The target was the anti-sigma factor antagonist from Cyanobacteriota.

Target sequence: MDLGVHVIEPSGILDGTQTAAFRQQVDVALEKDAKVLLIDLKDITFVDSSGLGVLVACLKNARTAGCKMYVCSINDQIRMLFELTSMDRVFEIFEDRAAFEAAVLK

Starting minibinder: PSEKLYQQFIEIAKKHGGGDELLVDLVKKYITPEMSGEEQLVKMQDIVLKNVTDPERIRKAMLDVKTAFLNQ

Predicted complex (target, then binder):
């Protein structure tokens, strides 16, 4: 069992209506002393500027708490948005959860 | 709230504004230093995405915006 590793799997769209719920899930993981946090976006179909913002704000909070935050499983539309907006410069992004586990959890 | 982040966003708007004051004016109109850093970040990203058309400038501006926020 890999203690200190948490996975959050939001679904639907990540926009202004969903930011509070998403942030709360991250906050709970950090309160439980997570050392590694994976945001698995396999069930997210769309991200807007509010979604980008909450991801970066949670990254800042994770860094402050000593937690490394990663992303995986983005679809092609989200990949294009992340490249356009430099999300790929501030997050390490894996193709899927298995790739994350192989690279980060040993 | 952060006065420092607000001023950094003003400077980023100047840097990437393409020679006019549109981005600076939009930052001053929609962002205040009394807003939380996250609210400032979201509004700044929205301003860039809605008002900069060149993809290369968007990418560079967005990196500067994220870097300023993460370094607070």
């Amino acid at each position: 069992m890999d203690l200190g590793v948490h996975v959050i799997e939001p679904s639907g769209i990540l926009d202004g209506t969903q930011t509070a719920a998403f942030r709360q899930q991250v906050d709970v993981a950090l309160e439980k002393d997570a050392k590694v946090l994976l945001i698995d976006l396999k069930d997210i179909t769309f991200v807007d500027s509010s979604g980008l913002g909450v991801l970066v704000a949670c990254l800042k909070n994770a860094r402050t708490a000593g937690c490394k935050m990663y992303v995986c499983s983005i679809n092609d539309q989200i990949r294009m948005l992340f490249e356009l907006t430099s999300m790929d410069r501030v997050f390490e992004i894996f193709e899927d959860r298995a790739a994350f586990e192989a690279a980060v959890l040993k | 709230p952060s006065e420092k982040l607000y001023q950094q966003f003003i400077e980023i708007a100047k840097k990437h504004g393409g020679g006019d004051e549109l981005l600076v004016d939009l930052v001053k109109k929609y962002i205040t230093p009394e807003m939380s850093g996250e609210e400032q970040l979201v509004k700044m990203q929205d301003i860039v995405l809605k008002n900069v058309t060149d993809p290369e400038r968007i990418r560079k501006a967005m990196l500067d915006v994220k870097t300023a926020f993460l370094n607070q």

The structures and binding effects below are all computed, so treat them as plausible estimates rather than measurements.

The first step was L63P, and the target was predicted to be bound far worse than by the starting design. L63, in the binder's fourth helix, rested against target S86 and R89. Proline still reached both, though binder L70 lost touch with target V90. Proline has no backbone NH for helical hydrogen bonding, so it may have strained the helix. The start remained the incumbent, the best design so far and the base for the next mutation.

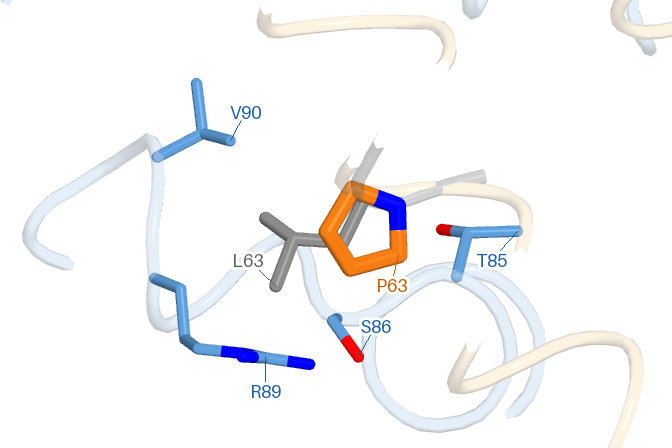
L63P, with the old side chain in gray, the new one in orange, and target T85, S86, R89 and V90 in blue. In every panel, a dashed line is a polar contact in that particular model; the discussion ignores those that don't recur across predictions.

Carrying E38I, the binder was expected to attach far less firmly. E38, in the third helix, formed a salt bridge with target R23 and lay against A57. The variant could not be placed reliably on the target, but isoleucine cannot pair with arginine's charge, making the missing bridge a likely cause.

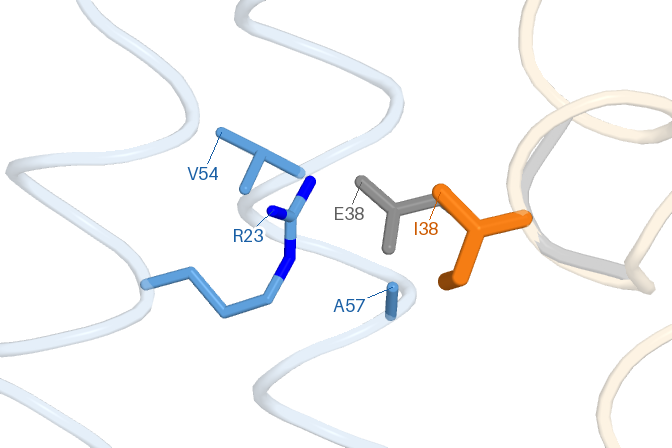
E38I overlaid on the earlier design's pose, near target R23, V54 and A57.

Q72N made the binder stick much more tightly in the prediction. The mutation shortened the C-terminal side chain by one methylene while keeping its amide. Both glutamine and asparagine only grazed target K60, so the contacts don't explain the gain. This variant became the incumbent, and N72 was carried forward.

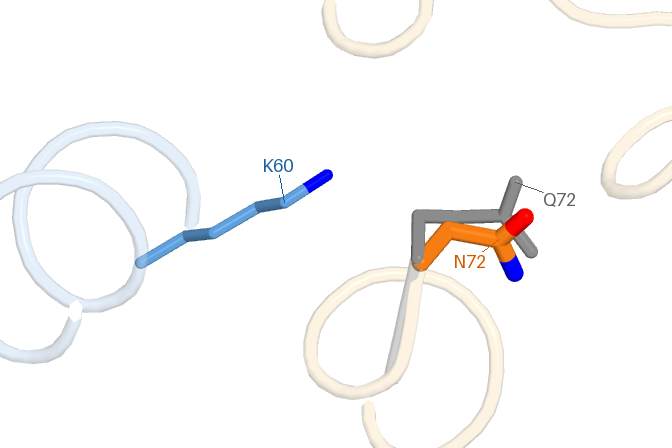
Q72N beside target K60.

Next came L63E with F69L, which sharply lowered predicted affinity. In the incumbent's fourth helix, F69 lay across target V56, A57 and K60, with a backbone hydrogen bond to K60, while L63 met target S86 and R89. No dependable bound structure emerged for the variant. Either charging position 63 or removing the aromatic ring could have spoiled the packing.

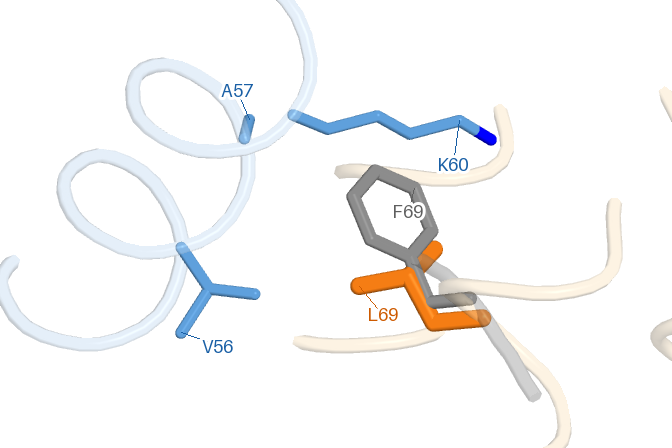
F69L with target V56, A57 and K60.

With R59E, the modelled binder appeared to bind far less tightly. R59, also in the fourth helix, had made a salt bridge to target D88 and a hydrogen bond to the backbone of E83. Glutamate lost both, although it kept the backbone hydrogen bond to target S86 and leaned on L84. Arginine's partnerships apparently outweighed any repulsion from nearby target R89.

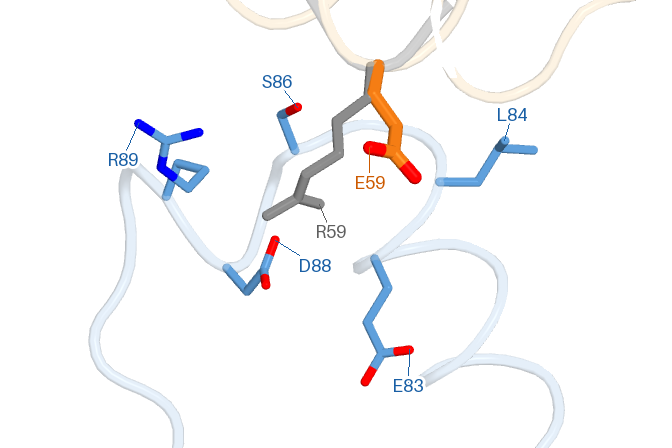
R59E among target E83, L84, S86, D88 and R89.

Following L63Q, the target was predicted to be held far more weakly than by the incumbent. Glutamine stayed against target R89 but gave up leucine's contact with S86. Binder Q45 picked up a hydrogen bond to the backbone of target S49, which did not make up the difference. Glutamine is comfortable in helices, so this suggested that leucine's nonpolar shape mattered in its own right.

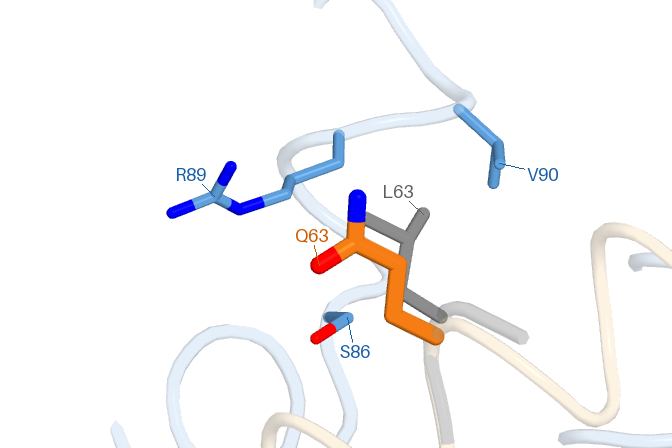
L63Q near target S86, R89 and V90.

Carrying M62F, the binder was computed to attach less firmly. Both side chains sat against target T85 from the fourth helix, but with phenylalanine, binder L49 lost T85 and binder L63 lost target S86. The Q45 hydrogen bond appeared here too. Perhaps the rigid ring disturbed neighbours that flexible methionine could accommodate.

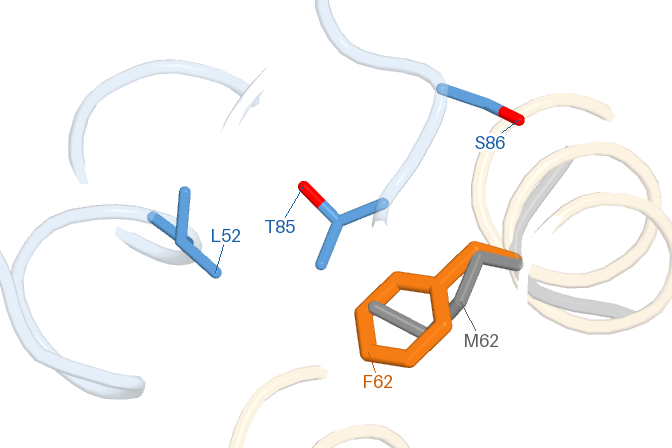
M62F with target L52, T85 and S86.

Together, D46S and R59S made the binder's predicted grip much looser. Position 46, in the third helix, only brushed target S49 before and after. Serine at 59 hydrogen-bonded to target S86 but lost the links to E83 and D88. Binder L49 also slipped off target T85, and binder K66 off S86. Losing arginine's reach seemed the likelier cause, though the step did not separate the two mutations.

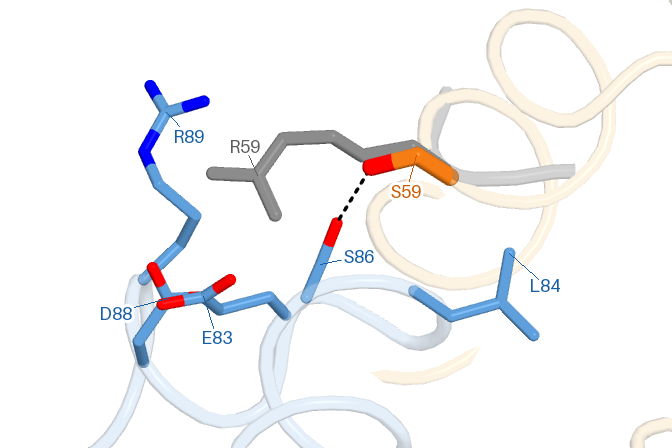
R59S among target E83, L84, S86, D88 and R89.

The following step paired R59K with K66R, and computed affinity fell steeply. K59 touched target L84 and kept its backbone bond to S86, but engaged neither E83 nor D88. Further along the fourth helix, K66 had lain against target V56, S86, M87 and V90 while hydrogen-bonding to the T85 backbone. R66 traded the S86 contact for packing and further hydrogen bonding at T85, while binder L63 lost target S86 and binder L70 lost target V90. Both mutations preserved charge, so side-chain geometry presumably mattered at one or both sites.

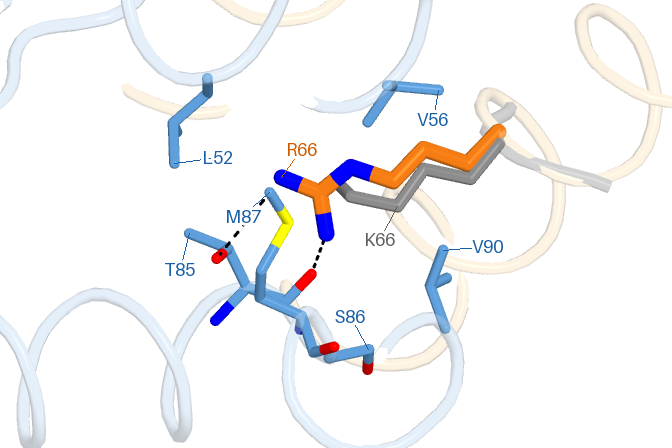
K66R with target V56, T85, S86, M87 and V90.

With G17S and E38L, the binder appeared far weaker in the prediction. G17 sat in a loop without consistent target contact, and the variant's placement was uncertain. Leucine, like isoleucine earlier, could not replace E38's salt bridge to target R23, although an effect of serine on the loop could not be excluded.

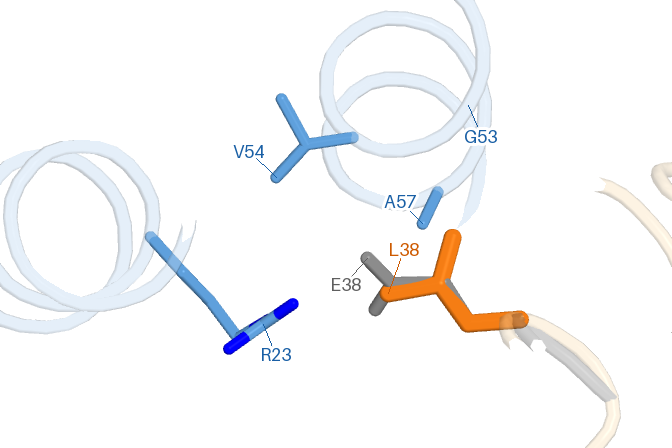
E38L superimposed on the earlier design's pose, near target R23, G53, V54 and A57.

Following R59Y and M62L, the target was expected to be bound far worse than by the incumbent. The modelled complex was too uncertain for its contacts to be read. Tyrosine lacks the charge that paired R59 with target D88, and branched leucine might have fitted against target T85 differently from methionine.

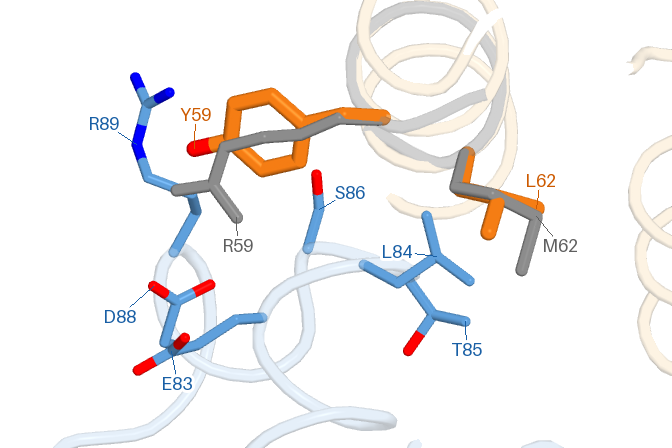
R59Y and M62L laid onto the earlier design's pose, with target E83, T85, S86, D88 and R89.

Carrying L63A and L70W, the binder was predicted to attach much less firmly. L70, near the end of the fourth helix, had nestled among target V56, L59, K60 and V90. The variant had no well-defined bound position. Tryptophan may have been too bulky for that largely hydrophobic patch, alanine too short to cover target S86 and R89, or both.

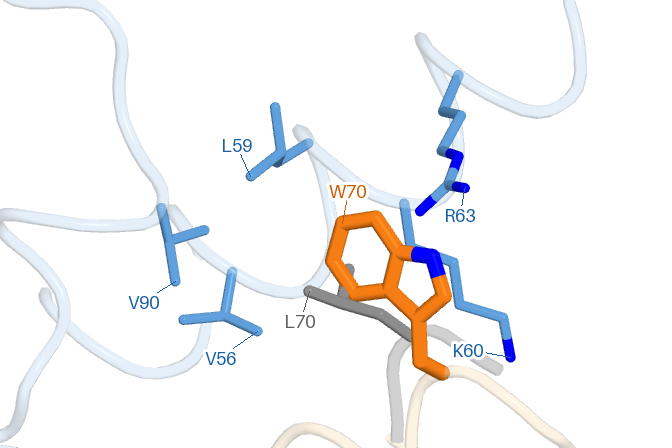
L70W with target V56, L59, K60, R63 and V90.

P55L plus L63Y made the modelled binder stick far less tightly. P55, early in the fourth helix, had only skimmed target L84, and no trustworthy contacts were available for either replacement. A poor fit of tyrosine's large ring against target S86 and R89 would agree with a preference for leucine at binder position 63, but P55L may have contributed.

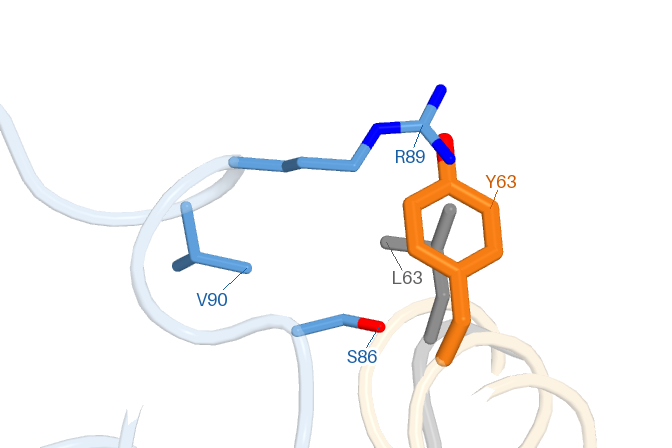
L63Y near target S86, R89 and V90.

Combining R59K with L63Q greatly lowered predicted affinity. K59 retained only the backbone hydrogen bond to target S86, again missing E83 and D88. Q63 hydrogen-bonded to target R89 in place of leucine's packing. L63Q had already been costly alone, so lysine's share of the loss was unclear. The Q72N variant was still the incumbent.

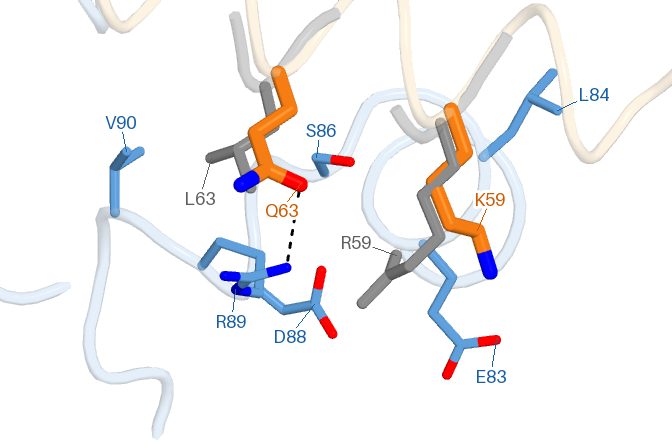
R59K and L63Q with target E83, S86, D88, R89 and V90.

With Q45I and F69E, the binder appeared, by computation, to bind far less tightly. In the incumbent, Q45 of the third helix made only light contact with target S49, L52 and G53. The variant could not be positioned with confidence. Glutamate at 69 would put a charge where phenylalanine had covered nonpolar target V56 and A57, and isoleucine at 45 would remove a side chain capable of hydrogen bonding.

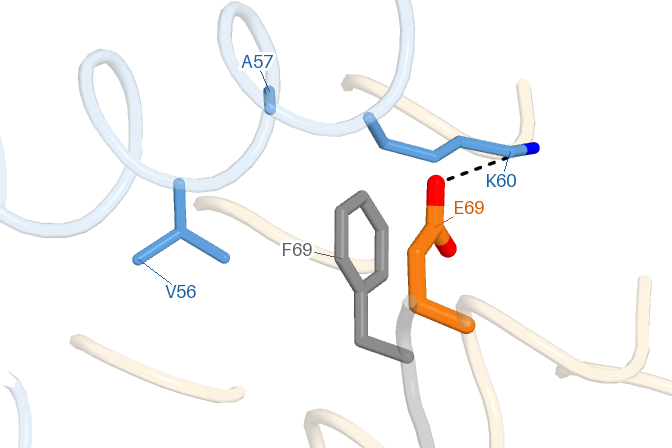
F69E with target V56, A57 and K60.

Following K66F and N72E, the target was predicted to be bound better than by the incumbent. F66 gave up lysine's hydrogen bond to the target T85 backbone and its contact with S86, settling against V56, T85, M87 and V90. E72 formed a salt bridge with target K60, which asparagine had hardly reached. Binder Q45 regained its bond to the target S49 backbone, while binder L70 lost target V90. An aromatic ring plausibly suited that mostly nonpolar patch, and an acid the lysine, but neither mutation was tried alone. Both were kept.

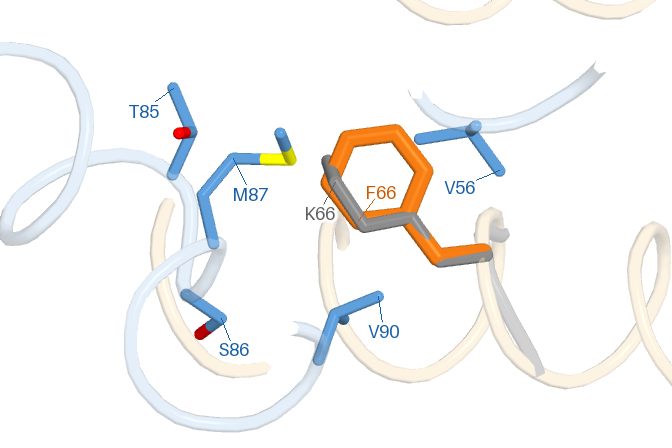
K66F with target V56, T85, S86, M87 and V90.

The best design overall differed from the start by K66F and Q72E, and its predicted binding was far stronger.

Final sequence: PSEKLYQQFIEIAKKHGGGDELLVDLVKKYITPEMSGEEQLVKMQDIVLKNVTDPERIRKAMLDVFTAFLNE

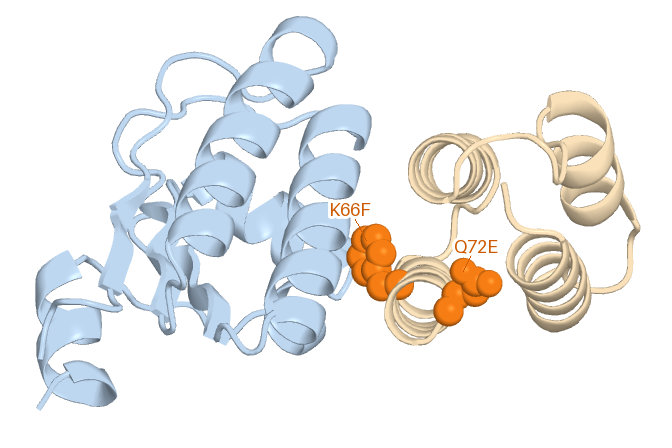
The whole final complex, with the target in pale blue, the binder in pale orange, and the side chains changed by K66F and Q72E as orange spheres.

For this target, the predictions favored a binder whose third and fourth helices offered a nonpolar face bordered by matched charges. Binder L41, F66, F69 and L70 gathered around target V56, while binder L49, I58, M62 and L63 covered target L84 through S86. Binder V42, Q45 and D46 met target S49 and S50. The preferred charges were glutamate at 38 for target R23 and arginine at 59 for target D88 and the E83 backbone. Glutamate at 72, facing target K60, was favored in combination with phenylalanine at 66.

On the binder, the clearest things to avoid were a hydrophobic replacement at 38, charge reversal at 59, phenylalanine at 62, and proline or a polar residue in place of leucine at 63. Lysine at 59, loss of the ring at 69 and tryptophan at 70 also fared poorly in the predictions, though each was seen only alongside another mutation.